A tyrosine in a short loop between helices, flanked by leucines and prolines, is the landmark of this site on the ligand-binding domain of an MmyB-like transcription regulator. The binder is a nanobody, numbered sequentially along its chain rather than by an antibody scheme. Every structure and outcome here is a model's prediction, with no experiment behind it.

Target: MSDDERAYAFALSGYGVPLESPDESVTDGLRQLVEAMQPIPAYVRNTRFDILAWNPAIAELFVDYSQLAPHERNTLRLMFLYPPYRTLILNWEEMTRGLLAGFRAAMAQAPDKAPFLALVEDIAAHSEEFRQS

Starting nanobody: QVQLQESGGGLVQAGGSLRLSCAASGSSGTFNVMGWYRQAPGKQREFVAISANKLIRYAGSVKGRFTISRDNAKNTVYLQMNSLEPEDTAVYYCNVYRGTREYWGQGTQVTVSA

Predicted complex (target, then binder):
Amino acid sequence: MSDDERAYAFALSGYGVPLESPDESVTDGLRQLVEAMQPIPAYVRNTRFDILAWNPAIAELFVDYSQLAPHERNTLRLMFLYPPYRTLILNWEEMTRGLLAGFRAAMAQAPDKAPFLALVEDIAAHSEEFRQS
Amino acid sequence: QVQLQESGGGLVQAGGSLRLSCAASGSSGTFNVMGWYRQAPGKQREFVAISANKLIRYAGSVKGRFTISRDNAKNTVYLQMNSLEPEDTAVYYCNVYRGTREYWGQGTQVTVSA
């Protein structure tokens, strides 16, 4: 399974375009690409799994990201703090393990770990399950 | 403020059918996820059905008998319950999400007699 297929499966039916670092901003060209993919669900995320841009098709699947505060627009956070993901994602446990492994690997390679640690602290404050994982 | 009102419950004989409705009032915006839960006396509330636009899931005990549907123009979710059994007797609650914000209805009683 290609890296693109794994990212797609992780976001279910959406197409996740990964940025290389949490500091990387979304270009106008990348925003136009995601919009042009409609009606195929698509979004852009960084290595911390922040959701930075999206098209209407992905926003209509589980949650409308525009209704979330910026700090809530994060796939790892949604997996642990948004109960419908647990019910709707059939392989939630397997996907969550993969997400955590990817997150830890990205944090290990990051020159500035503070954004990763802040996310860990935020989720841990609200989820017993996350604290034990 | 969002308020949910369930209706359509009642008394029915085993093998019968009921259709539950849950209408949102005071709402502004779209509910991407809508679902149904139930609670029998002395038991924990349990999942029945959930709808997220294109994705639908059912509890195993109701699969094939119950159908969830929605009318987004009316902000209403439905549960069609066929082939009802006495074990389906419970208070049925609708549950919806706007963003990550959770809302619950007040519940409607369904009673299935033998």
């Amino acid at each position: 399974m290609s890296d693109d297929e794994r990212a797609y499966a992780f976001a279910l039916s959406g197409y996740g375009v990964p940025l290389e670092s949490p500091d990387e901003s979304v270009t106008d060209g990348l925003r136009q690409l995601v919009e042009a993919m409609q009606p195929i669900p698509a979004y852009v995320r960084n290595t911390r799994f922040d959701i930075l841009a999206w098209n209407p098709a992905i926003a209509e699947l589980f949650v409308d990201y525009s209704q979330l505060a910026p700090h809530e627009r994060n796939t790892l956070r949604l997996m642990f703090l948004y109960p419908p993901y647990r019910t709707l994602i059939l392989n939630w446990e397997e996907m969550t393990r993969g997400l955590l492994a990817g997150f830890r690997a990205a944090m290990a390679q990051a020159p500035d770990k503070a954004p990763f640690l802040a996310l860990v602290e935020d989720i841990a404050a609200h989820s017993e399950e996350f604290r034990q994982s | 403020q969002v308020q949910l009102q369930e209706s359509g419950g009642g008394l029915v004989q085993a093998g019968g059918s009921l259709r539950l409705s849950c209408a949102a009032s005071g709402s502004s915006g779209t509910f991407n996820v809508m679902g149904w839960y139930r609670q029998a006396p002395g038991k924990q509330r349990e999942f029945v059905a959930i709808s997220a636009n294109k994705l639908i899931r059912y509890a195993g005990s109701v699969k094939g008998r119950f159908t969830i549907s929605r009318d987004n123009a009316k902000n209403t979710v439905y549960l069609q319950m066929n082939s009802l059994e006495p074990e389906d007797t419970a208070v049925y609650y609708c549950n919806v999400y706007r963003g990550t914000r959770e809302y619950w209805g007040q519940g409607t009683q369904v009673t299935v007699s033998a």

That tyrosine is the target's Y82, and the nanobody's CDR3 lies against it. CDR2 covers the target's E60, F62, T87, L88 and L90, while CDR1 reaches V63 and P84. Mutations are always in the binder, and the partners they touch belong to the target. Each round starts from the incumbent, the best design so far.

We begin with R57I and Y97M. R57, in CDR2, rests on L90, and Y97, in CDR3, lies against Y82 and P84. The predicted verdict is strongly affinity-reducing. The variant finds no reliable pose, so there are no new contacts to read, and neither mutation can be singled out.

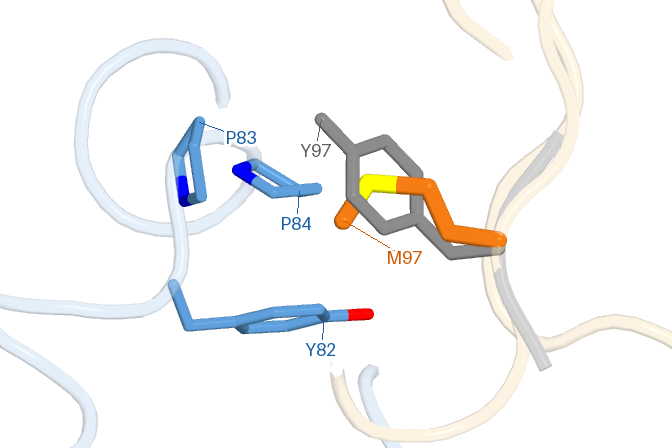
Y97M laid onto the earlier pose near Y82, P83 and P84, with the old side chain gray, the new orange and target residues blue. Only one of the repeated predictions is pictured each time, with dashes for its possible hydrogen bonds; some don't hold up in repeat predictions, and the text doesn't count them.

Next come R57W, again at the L90 contact, and G99I, at a CDR3 glycine whose backbone hydrogen-bonds to Q67. With these, predicted affinity drops sharply. No convincing pose emerges. Either bulky replacement could be hard to accommodate, but that is conjecture.

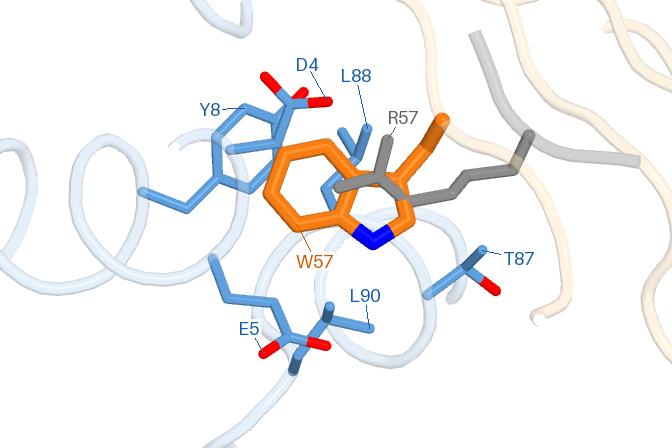
R57W, with target residues including T87, L88 and L90.

Y97M, at the ring against Y82 and P84, is now paired with R98L, whose arginine only grazes Q67. This variant is a weaker predicted binder than the incumbent. Methionine keeps both partners and leucine finds no lasting one, while G99 loses its bond to Q67 and binder N32 gains one. CDR3 may be seated less well.

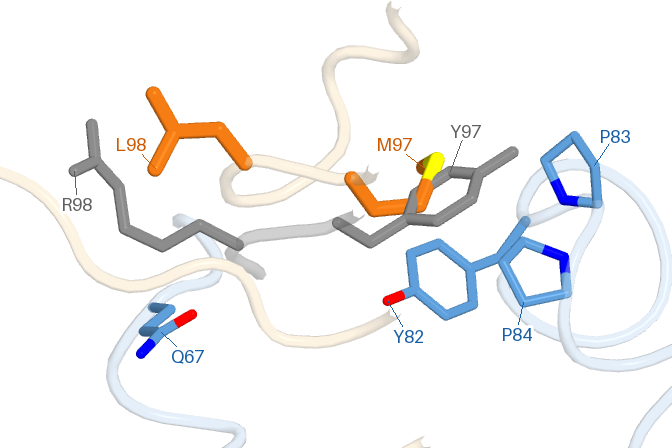
Y97M and R98L beside Q67, Y82, P83 and P84.

Consider A52G and R57Y, at CDR2 residues touching L88 and L90 respectively. The pair is expected to worsen binding greatly, and the complex cannot be placed with confidence. Each replacement of R57 has gone this way, suggesting that the arginine matters, though it has always changed in company.

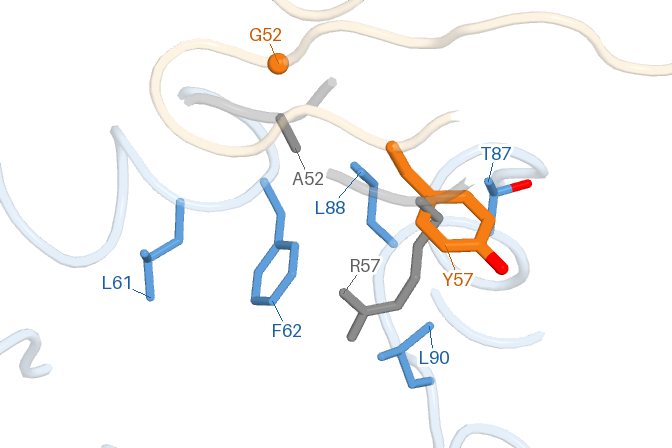
R57Y and A52G near L61, F62, T87, L88 and L90.

The next round assesses T100Y alone, at a CDR3 threonine touching L68 and Y82. Its computed binding is stronger than the incumbent's, and it takes over. The tyrosine keeps those partners, extends to E72, L78 and L81, and hydrogen-bonds to R77 and the E72 backbone. The ring probably fills hydrophobic space that threonine left empty, with its hydroxyl suiting the polar rim. In CDR2, K54 takes over from N53 in bonding to the E60 backbone.

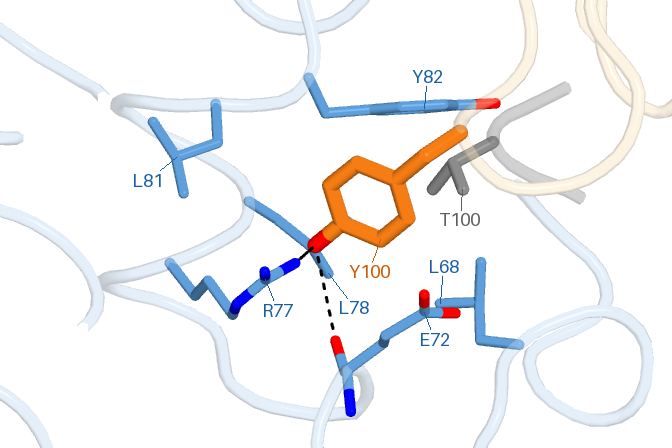
T100Y among L68, E72, R77, L78, L81 and Y82.

N32V and A52V follow. In the incumbent, CDR1's N32 touches V63 and hydrogen-bonds to Q67 and the D64 backbone, while A52 meets F62 and L88. The prediction marks this pair as heavily affinity-reducing. V52 keeps its partners, but V32 merely brushes the target. Valine's side chain cannot hydrogen-bond, a likely cost, although extra bulk at 52 may contribute.

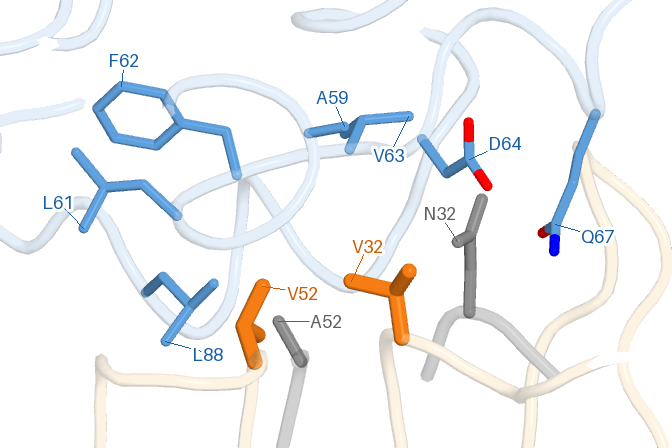
N32V and A52V near F62, V63, D64, Q67 and L88.

I50D changes a CDR2 isoleucine that sits against P84, T87 and L88. In that event, modelled affinity decreases. Aspartate makes no lasting contact, and the binder's framework F47 loses T87 as well. A short, charged side chain presumably cannot cover this largely nonpolar patch.

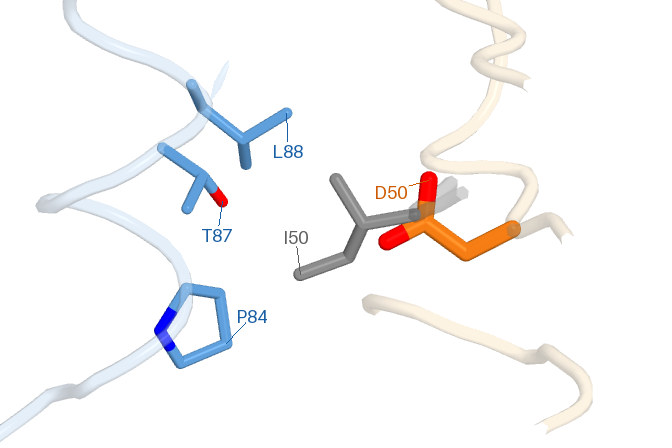
I50D opposite P84, T87 and L88.

Then come N32S, at the residue engaging V63, D64 and Q67, and I56Y, at a CDR2 position with no regular partner. This variant is a stronger predicted binder than the incumbent, and both mutations are carried forward. Serine preserves the asparagine's interactions and Y56 stays clear of the target, so the contacts do not explain the gain.

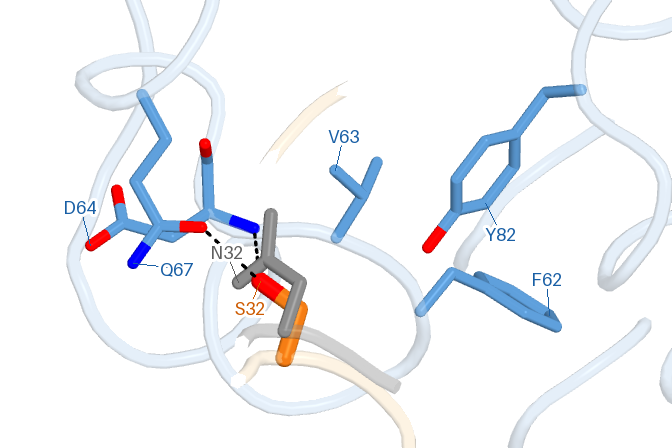
N32S beside F62, V63, D64, Q67 and Y82.

Take G99S, at the glycine whose backbone bonds to Q67. It is expected to worsen binding severely. Serine bonds to E72 instead, and binder R98 also loses Q67. Even a small side chain seems to disturb this part of CDR3, perhaps because it needs glycine's backbone freedom.

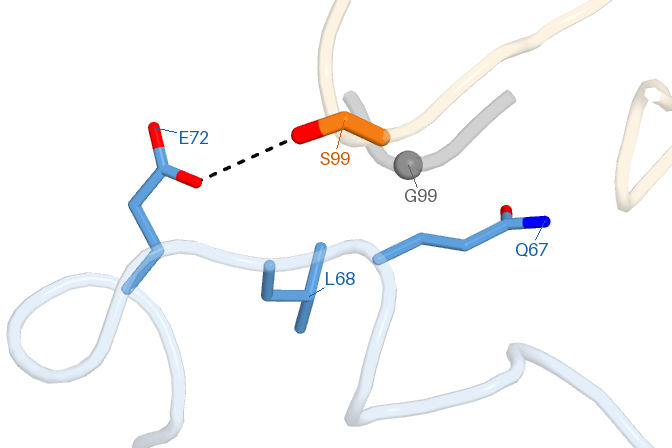
G99S near Q67, L68 and E72.

Under assessment next are Y56I, reverting a residue without steady contacts, and Y100I, replacing the ring lodged between L68, E72, L78, L81 and Y82. Computed binding is far weaker than the incumbent's. I56 just skims D3. I100 loses L78, L81 and the tyrosine's hydrogen bonds, and binder S32 loses its hold too. Isoleucine's shorter reach is the likelier cause, though the reversion may contribute.

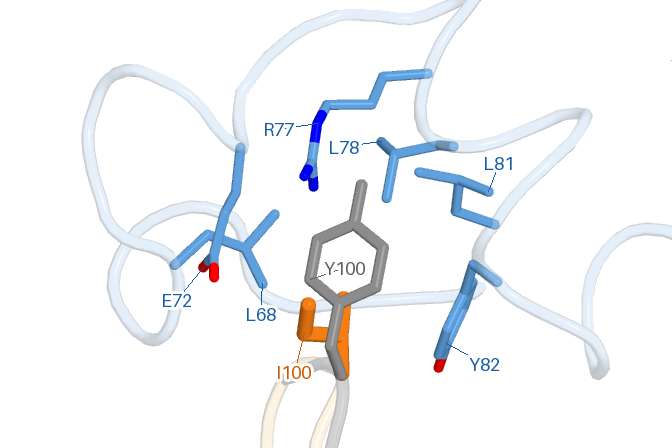
Y100I among L68, E72, R77, L78, L81 and Y82.

I50M and L55N alter CDR2, where I50 covers P84, T87 and L88, and L55 leans on F62. The predicted verdict is affinity-enhancing, and this becomes the incumbent. Methionine covers the same patch, while asparagine nestles against L61 and L88 and hydrogen-bonds to their backbones. Binder N53 adds a backbone bond to E60. The amide plausibly satisfies main-chain groups that leucine could not, but the pair shares the credit.

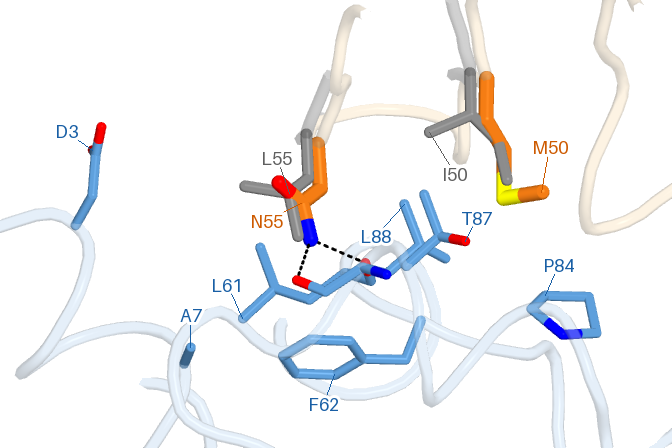
L55N and I50M near L61, F62, P84, T87 and L88.

M50W and N55W revisit both places, the P84 patch and the backbone bonds to L61 and L88. With this pair, affinity is predicted to fall steeply. No trustworthy pose remains, possibly because there is too little room for the indole rings.

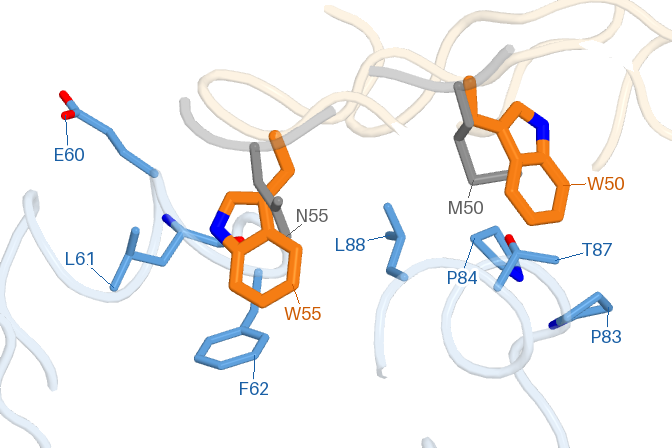
N55W and M50W near L61, F62, P84, T87 and L88.

S32G and Y97M come next. S32 engages V63, D64 and Q67, and Y97 now spans Y82, P83 and P84. The variant is a much weaker predicted binder than the incumbent. Glycine scarcely reaches Q67, methionine loses P83, and CDR2's backbone bonds to E60 disappear. Losing the hydroxyl and losing a flat ring against the prolines could both matter.

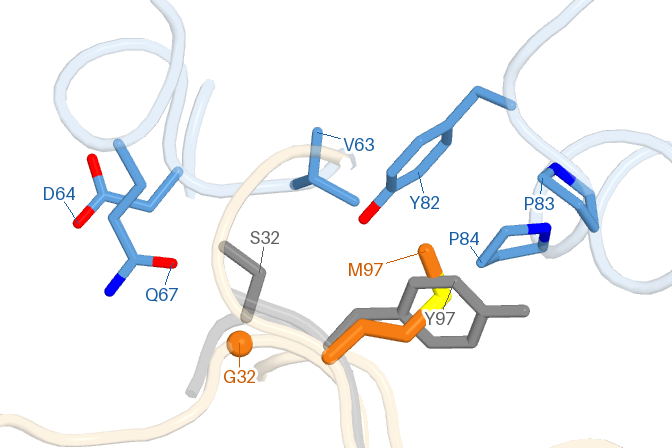
Y97M and S32G near V63, D64, Q67, Y82, P83 and P84.

Consider N55V and Y100L, replacing the amide bonded to the L61 and L88 backbones and the ring that reaches L78, L81 and R77. Together they tend to worsen modelled binding. Valine touches only F62, and leucine only L68, E72 and Y82. Both give up hydrogen bonds, so hydrophobicity alone appears insufficient.

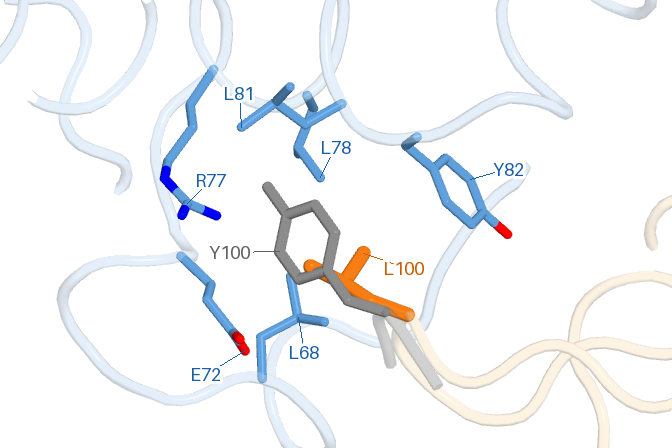
Y100L among L68, E72, R77, L78, L81 and Y82.

Now we assess Y97L and R98G, where the tyrosine lies along Y82, P83 and P84 and the arginine touches Q67. Predicted binding is far below the incumbent's, with no dependable pose. Losing the ring may be responsible, or a glycine beside G99 may leave CDR3 too flexible.

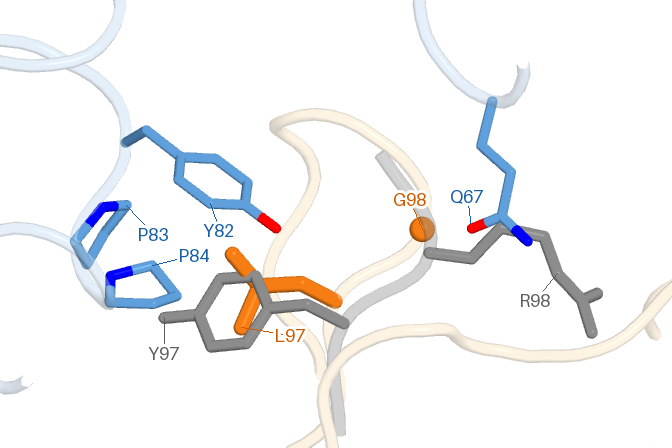
Y97L and R98G beside Q67, Y82, P83 and P84.

N55R and Y100R change the asparagine at L61 and L88 and the tyrosine bonded to E72 and R77. The computed verdict is strongly affinity-reducing. R55 reaches to Y8 and forms a salt bridge with D4. R100 pairs with E72, but abandons the leucines and approaches the like-charged R77, and binder S32 loses its contacts. The salt bridges apparently cannot repay the lost fit.

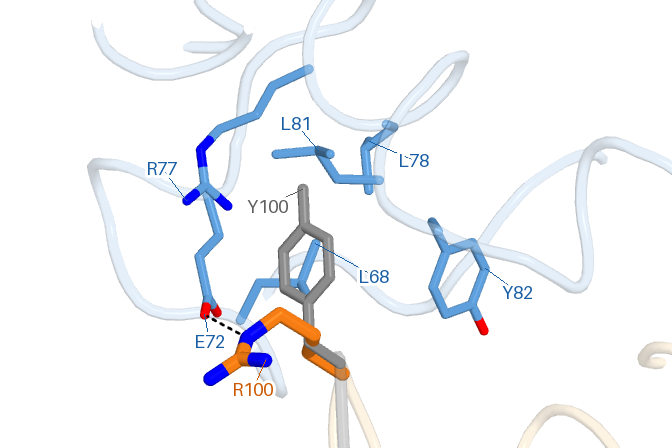
Y100R among L68, E72, R77, L78, L81 and Y82.

The best design overall carries N32S, I50M, L55N, I56Y and T100Y. It has a confidently modelled interface and is predicted to bind far better than the start.

Final nanobody: QVQLQESGGGLVQAGGSLRLSCAASGSSGTFSVMGWYRQAPGKQREFVAMSANKNYRYAGSVKGRFTISRDNAKNTVYLQMNSLEPEDTAVYYCNVYRGYREYWGQGTQVTVSA

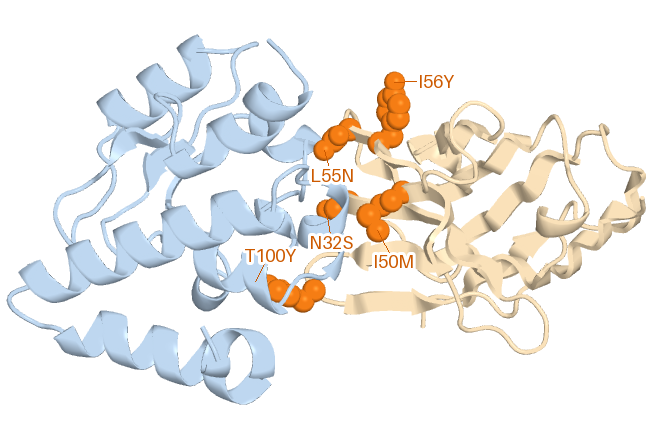
The whole final complex, target pale blue and binder pale orange, with side chains that differ from the start as orange spheres.

For this target, the predictions favor tyrosine at binder position 100, long enough to reach the target's L78 and L81 and able to hydrogen-bond at E72 and R77. They favor glycine at 99, with its backbone bonded to Q67, and a hydrophobic side chain such as methionine at 50, over P84, T87 and L88. These preferences have support from single mutations.

The rest comes from paired changes and is less certain: a small hydrogen-bonding residue at 32 facing D64 and Q67, asparagine at 55 for the L61 and L88 backbones, tyrosine at 97 along Y82 and the prolines, and A52 and R57 left in place. The predictions argue against aspartate at 50, a side chain at 99, aliphatic residues or arginine at 100, and tryptophans together at 50 and 55. The site seems to want close nonpolar fit, secured by hydrogen bonds to its backbone.